# Substitutions in a minibinder against a 4Fe-4S ferredoxin-type domain-containing protein

The target is a 4Fe-4S ferredoxin-type domain-containing protein from Vibrionaceae.

Target sequence: MHQSESVDLSKRRLFSFRRAPVEQAQEPRVKARPPYALEESMFTRLCDGCGKCASACPSQIIEMVDGVAALDISYSACDLCGACKSACPTLALSNQIESTGLIATISNSCENLYGYCGSCEDSCPYDALQWQDDAKPKIDAAKCKGCGQCAQSCYNSMINFDLKR

Starting binder sequence: QSREQKEMAIMLRKVRRHFKKIVRRFKKSGKKGQKKIKKGMRRLIRFLEEKAPHEKQPREYMRELRKLIRQ

All structures and binding effects here are computed, so experiments might show something different.

## 1. K36M

As a variant of the starting design, K36M is predicted to be a weaker binder of the target. Lys36, on binder helix 2, lies against target Tyr116 and forms salt bridges with target Asp133 and Asp134. Methionine is similar in length but uncharged, and only grazes target Gly115, Tyr116 and Asp134. Binder Ile22 also loses contact with Tyr116. The acidic target loop probably favors a positive partner here, and the starting design remains the current lead.

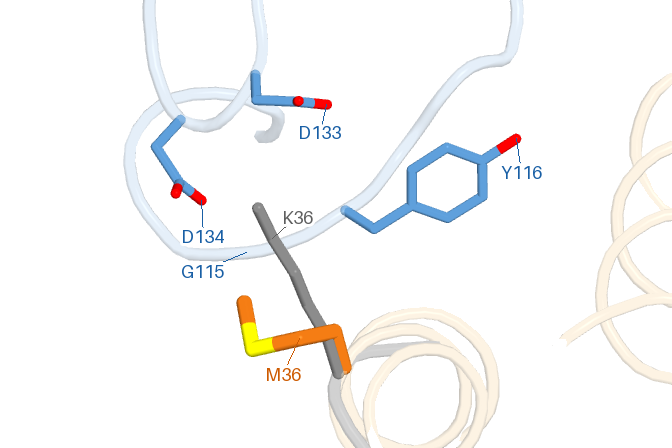
K36M with target Gly115, Tyr116, Asp133 and Asp134, showing the old side chain in gray, the new one in orange and target residues in blue. These views use one predicted model apiece and draw its polar contacts as dashes; some don't hold up in repeat predictions, and the text doesn't count them.

## 2. R13S, K14S and K36I

It seems that R13S, K14S and K36I, when modelled together in the current lead, are highly unfavorable to binding. On binder helix 1, Arg13 hydrogen-bonds to target Gln152 and the backbone of target Tyr75. Binder Lys14 hydrogen-bonds to the backbone of target Ala151 and rests against target Gln152 and Tyr155.

The variant cannot be placed reliably on the target, so its contacts are unknown. Serine is probably too short to reach the same partners, and isoleucine cannot replace the salt bridges of Lys36, but the individual effects are not separated. None of the substitutions is kept.

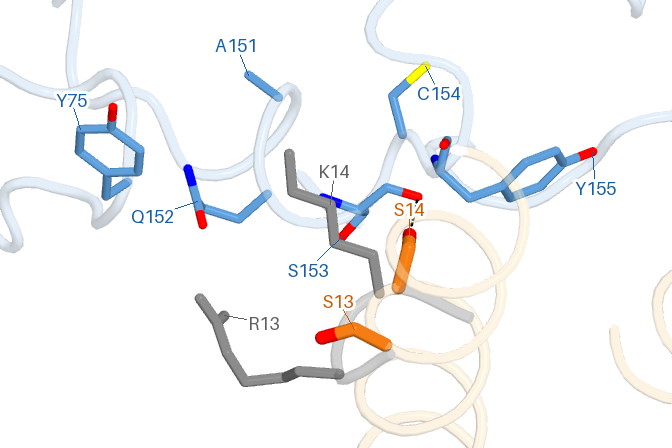
R13S and K14S with target Tyr75, Ala151, Gln152 and Tyr155.

## 3. F47V

F47V is expected to weaken the complex with the target. Phe47, on binder helix 2, packs against target Tyr155 and Asn156, whereas valine reaches only Tyr155. Both side chains are hydrophobic, which suggests that the reach and broad face of the aromatic ring matter at this loop. Phe47 is retained.

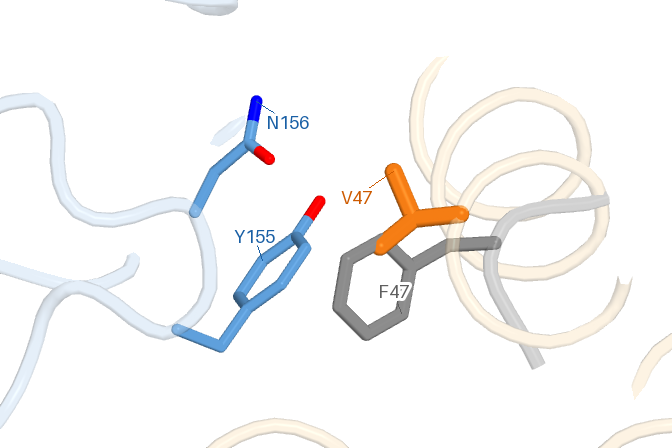
F47V with target Tyr155 and Asn156.

## 4. R25H and F47L

The variant combining R25H and F47L is predicted to be a weaker binder than the current lead. Arg25, on binder helix 1, packs against and hydrogen-bonds to target Tyr116, and forms a salt bridge with target Glu121. The shorter, mostly neutral histidine keeps only the packing. Binder Leu47, like valine before it, touches target Tyr155 but misses Asn156. A new contact between binder Lys36 and target Gly115 apparently does not compensate. Either substitution could account for the decline, and neither is adopted.

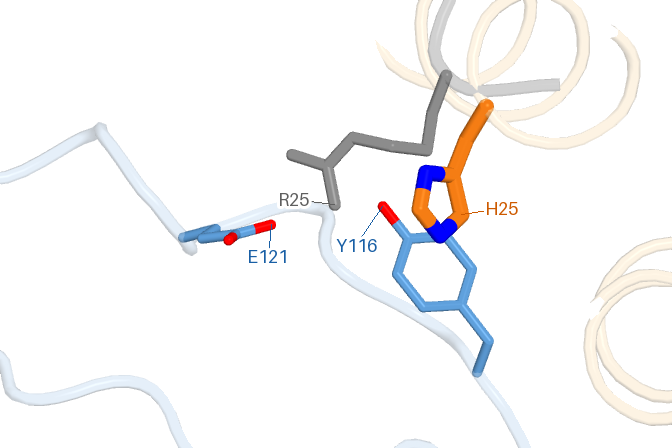
R25H with target Tyr116 and Glu121.

## 5. K21S

It seems that K21S, when placed in the current lead, is of little consequence for predicted binding. Lys21, on binder helix 1, hydrogen-bonds to the backbone of target Ser119, while serine bonds to target Asp122 instead.

Nearby contacts also shift. Binder Arg17 meets target Gln152, and binder His18 and Arg25 engage target Gly118. In exchange, binder Lys14, His18 and Ile22 lose contact with target Ala151, Cys117 and Tyr116, respectively. These gains and losses may roughly cancel, and Lys21 stays.

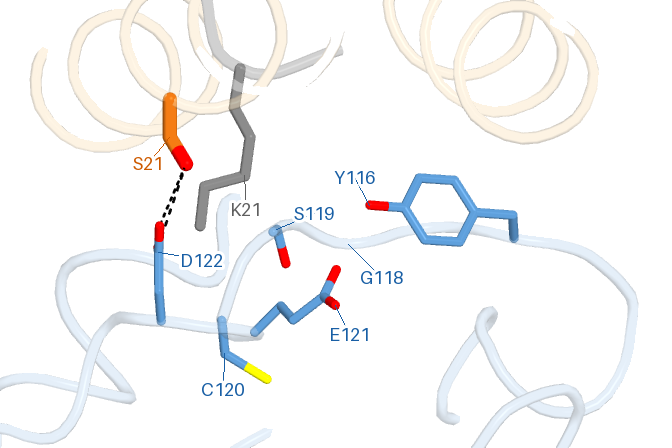
K21S with target Tyr116, Gly118, Ser119, Glu121 and Asp122.

## 6. I10V

I10V is expected to strengthen the complex with the target. At this position on binder helix 1, isoleucine and valine both rest against target Tyr75. Valine keeps the branched hydrophobic character with one carbon fewer and may fit the ring more comfortably, although the contacts do not explain the gain. The variant becomes the current lead.

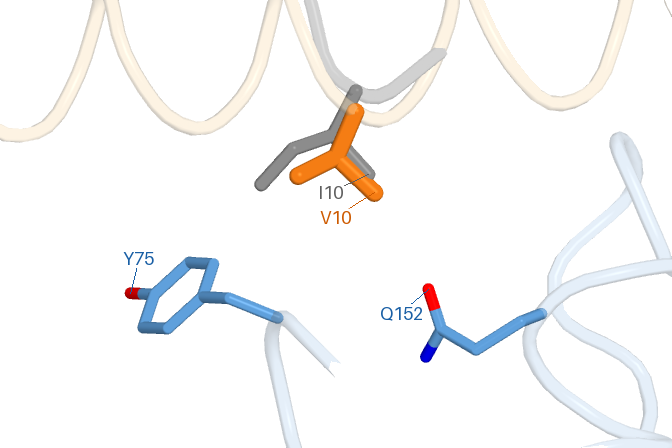
I10V with target Tyr75 and Gln152.

## 7. R25K

As a variant of the current lead, R25K is predicted to be a stronger binder of the target. Lysine preserves the positive charge and the packing against target Tyr116, but lacks arginine's hydrogen bond to that residue and its salt bridge with target Glu121. Binder Lys36 also stops packing against Tyr116, and binder Arg43 loses its hydrogen bond to the Tyr116 backbone. These losses leave the improvement unexplained and show that more contacts need not mean a better prediction. R25K is carried forward.

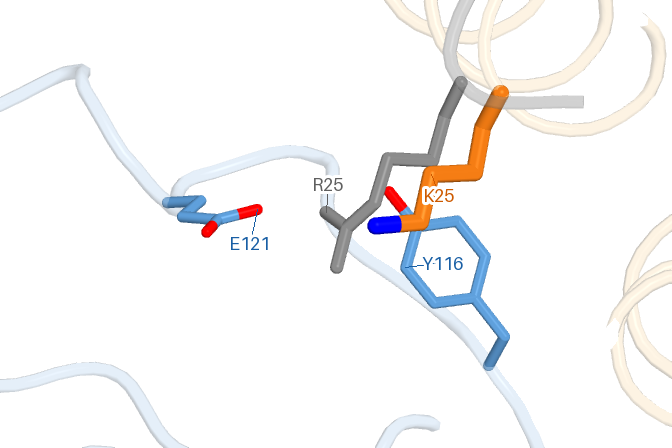
R25K with target Tyr116 and Glu121.

## 8. R17Q, R43Y and R59Q

It seems that R17Q, R43Y and R59Q, when modelled in the current lead, are together favorable to binding. Arg43, on binder helix 2, lies against target Glu111 and Tyr114 and hydrogen-bonds to the Tyr114 backbone. Tyrosine keeps the Glu111 contact but trades Tyr114 for target Tyr155 and Asn156, with a hydrogen bond to the latter.

On binder helix 1, Arg17 packs against and hydrogen-bonds to target Ser153, whereas glutamine only brushes target Gln152 and Ser153. Position 59, on binder helix 3, has no persistent target contact in either form. Elsewhere, binder Lys36 regains its packing with target Tyr116, and binder Lys21 loses its packing with target Ser119.

Tyr43 is a plausible contributor, since it offers both a ring for packing and a hydroxyl for hydrogen bonding, but this variant does not isolate it. All three substitutions enter the current lead.

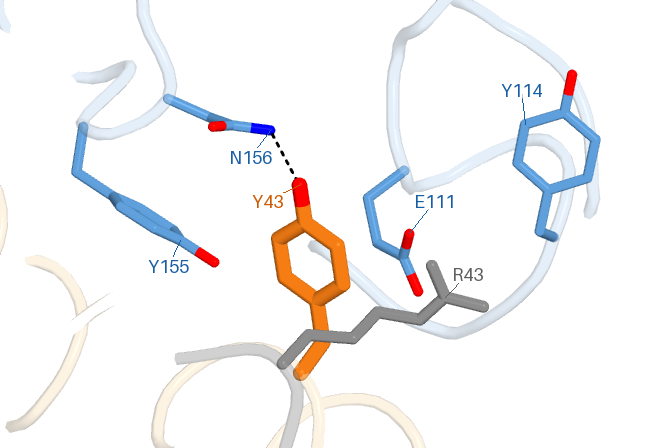
R43Y with target Glu111, Tyr114, Tyr155 and Asn156.

## 9. K6R

K6R is expected to leave the strength of the complex essentially unchanged. Lysine and arginine at this position on binder helix 1 both lie against target Tyr75. Either long side chain appears to supply enough packing surface, and the guanidinium group finds no new partner. Lys6 is retained.

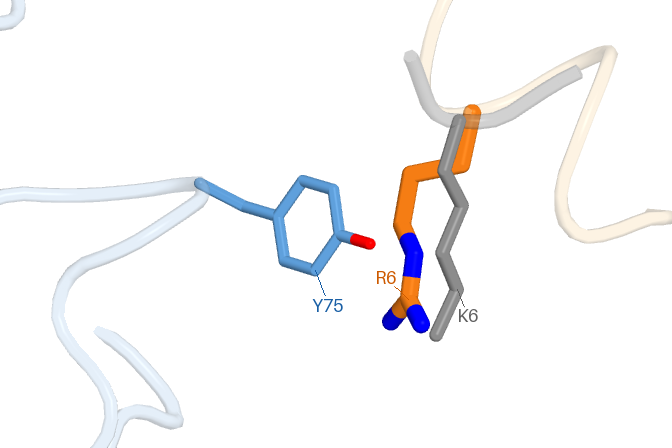
K6R with target Tyr75.

## 10. Q17S and H18S

The variant carrying Q17S and H18S, both on binder helix 1, is predicted to be a stronger binder than the current lead. Gln17 has only marginal contact with target Gln152 and Ser153, and Ser17 has no lasting target contact. Binder His18 packs against target Cys117, Ser119 and Tyr155 and hydrogen-bonds to Ser119. Ser18 keeps that bond and the Tyr155 contact, gives up the other packing, and adds a hydrogen bond to the backbone of target Ser153.

Binder Lys25 meanwhile exchanges its packing against target Tyr116 for a salt bridge with target Glu121. A small hydroxyl side chain may suit position 18 better than an imidazole ring, although the paired substitutions leave this uncertain. Both are carried forward.

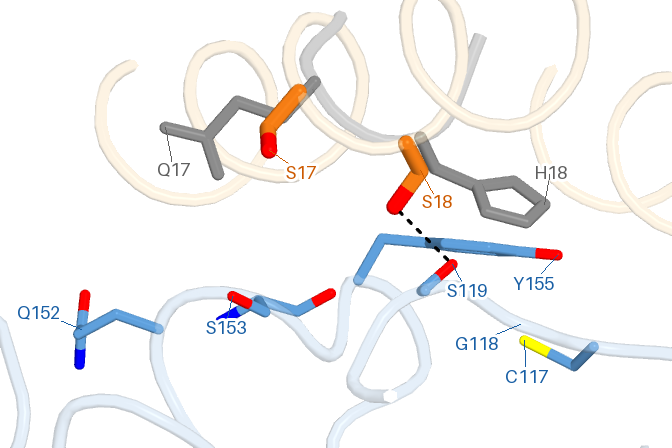
Q17S and H18S with target Cys117, Ser119, Gln152, Ser153 and Tyr155.

## 11. L12E

It seems that L12E, when placed in the current lead, is unfavorable to predicted binding. Neither leucine nor glutamate at this position on binder helix 1 contacts the target consistently. Even so, binder Val15 and Tyr43 lose their packing against target Tyr155, and Tyr43 loses its hydrogen bond to target Asn156. Leucine may help hold the binder's helices in an arrangement that a charged side chain disturbs. Leu12 is kept.

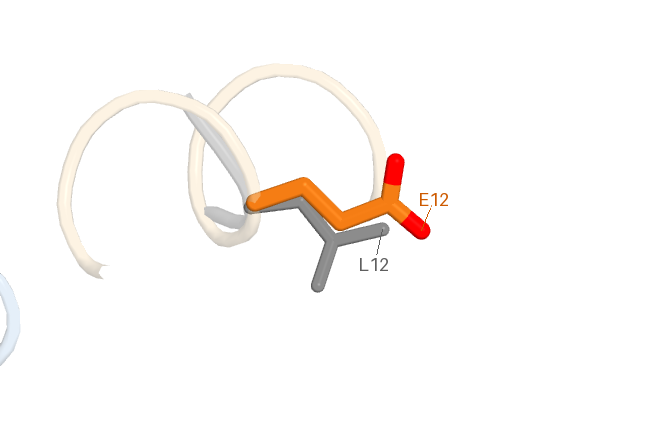
L12E, with no target residue near enough to be drawn.

## 12. K21Y

K21Y is expected to weaken the complex greatly. In the current lead, binder Lys21 rests against target Ser119 and hydrogen-bonds to its backbone. Tyrosine instead packs against target Gly118, Glu121 and Asp122 and hydrogen-bonds to Glu121. At the same time, binder Tyr43 loses its contacts with target Tyr155 and Asn156.

Serine was tolerated at position 21 in the starting design, so the missing charge alone is an unlikely cause. The bulky ring may shift the binder, gaining local contacts at the expense of those on helix 2. The substitution is discarded.

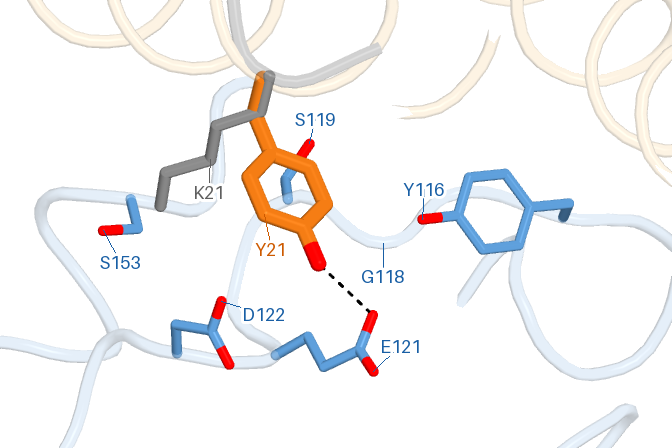
K21Y with target Gly118, Ser119, Glu121 and Asp122.

## 13. I37V

As a variant of the current lead, I37V is predicted to be about as effective a binder of the target. On binder helix 2, valine packs against target Tyr116 as isoleucine does, suggesting that the smaller hydrophobic group suffices. The salt bridge between binder Lys25 and target Glu121 disappears without evident cost. Ile37 stays.

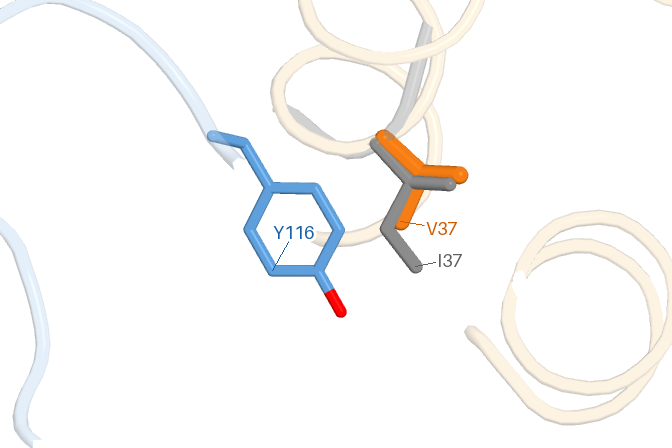
I37V with target Tyr116.

## 14. E7L and S18D

It seems that E7L and S18D, when modelled in the current lead, are highly unfavorable to binding. On binder helix 1, Glu7 only skims target Tyr75, while Ser18 hydrogen-bonds to target Ser119 and the Ser153 backbone and touches target Tyr155. No reliable binding arrangement emerges for the variant. A carboxylate at position 18 could be costly to bury and cannot donate a hydrogen bond as serine does, but an effect of E7L cannot be excluded. Neither substitution is kept.

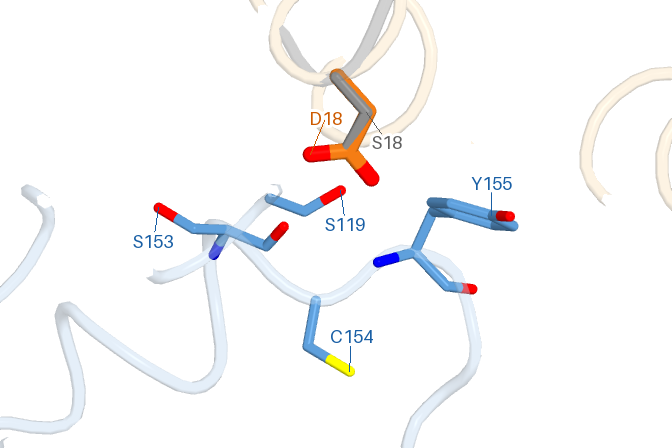
S18D, with the variant superimposed on the earlier design's pose, beside target Ser119, Ser153, Cys154 and Tyr155.

## 15. K6R, S18H and Y43R

Together, K6R, S18H and Y43R are expected to weaken the complex greatly. Binder Arg6 keeps the contact with target Tyr75. Binder His18 regains packing against target Cys117 and Ser119 but lacks serine's bond to the target Ser153 backbone. Binder Arg43 returns to target Tyr114, giving up Tyr155 and Asn156, and binder Lys25 moves from target Glu121 back to Tyr116.

Because K6R alone was neutral in variant 9, the reversions at positions 18 and 43 are the likelier causes. The current lead is unchanged.

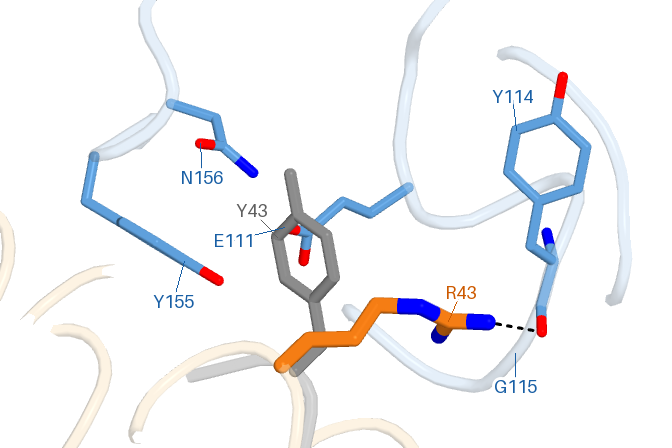
Y43R with target Glu111, Tyr114, Gly115, Tyr155 and Asn156.

## 16. S18H

As a variant of the current lead, S18H alone is predicted to be a weaker binder of the target. Histidine packs against target Cys117, Ser119 and Tyr155, but serine's hydrogen bonds to target Ser119 and the Ser153 backbone are lost. Binder Lys25 again trades target Glu121 for Tyr116, and binder Lys39 gains a hydrogen bond to the backbone of target Tyr114.

This variant isolates a preference for serine over histidine, probably reflecting its small size and well-placed hydroxyl. The decline is smaller than in variant 15, which suggests that Tyr43 also contributes. Ser18 is retained.

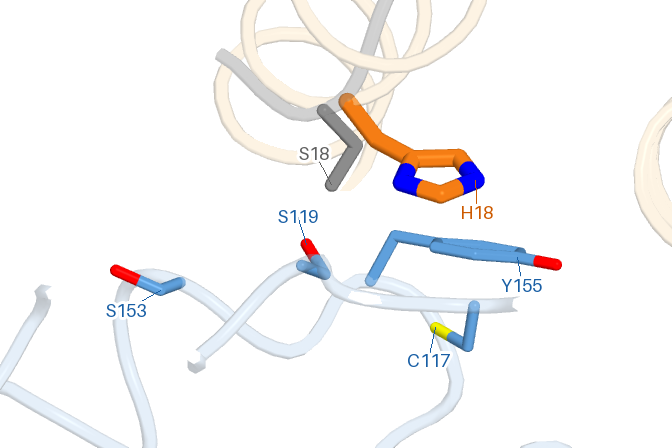
S18H with target Cys117, Ser119, Ser153 and Tyr155.

## The final design and what the predictions favor

The best design overall is variant 10, which carries I10V, R17S, H18S, R25K, R43Y and R59Q relative to the start. It is predicted to be a far better binder than the starting design, and its interface is modelled with confidence.

Final binder sequence: QSREQKEMAVMLRKVRSSFKKIVRKFKKSGKKGQKKIKKGMRYLIRFLEEKAPHEKQPQEYMRELRKLIRQ

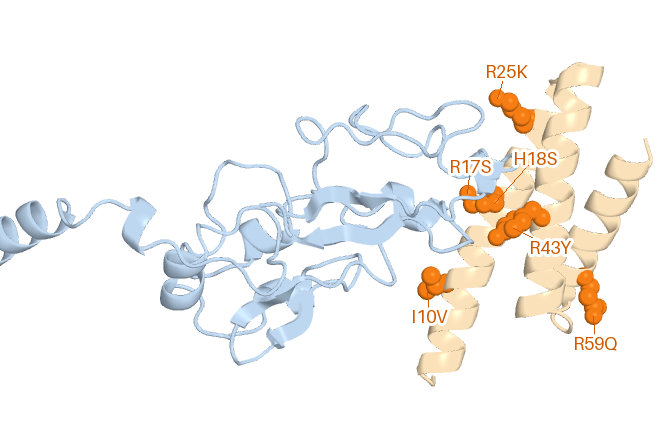
The final complex, with the target in pale blue, the binder in pale orange and the side chains that differ from the start as orange spheres.

The predictions favor a binder whose first two helices cover the target's loop tyrosines, Tyr75, Tyr116 and Tyr155. Binder Lys14, Val15, Ser18, Tyr43, Leu44 and Phe47 gather around target Tyr155. Here the preference is for a small, neutral hydrogen-bonding side chain at position 18 and an aromatic ring that also reaches target Asn156 at position 47. Tyrosine is probably favored at position 43, although it is never tested alone.

Target Tyr116 is met by the hydrophobic binder residues Ile22 and Ile37, with valine also acceptable at 37. Binder position 36 favors a positive side chain that pairs with target Asp133 and Asp134, and position 25 favors lysine over arginine. At target Tyr75, valine is preferred to isoleucine at binder position 10, lysine or arginine serves at position 6, and Arg13 supplies a hydrogen bond to the target backbone.

The predictions argue against removing the charge at binder position 36, shrinking Phe47, or introducing histidine at 18, tyrosine at 21 or glutamate at 12, even though the last lies outside the contact surface. Aspartate at 18 and serine at 13 and 14 also warrant caution, although that evidence comes only from combined substitutions.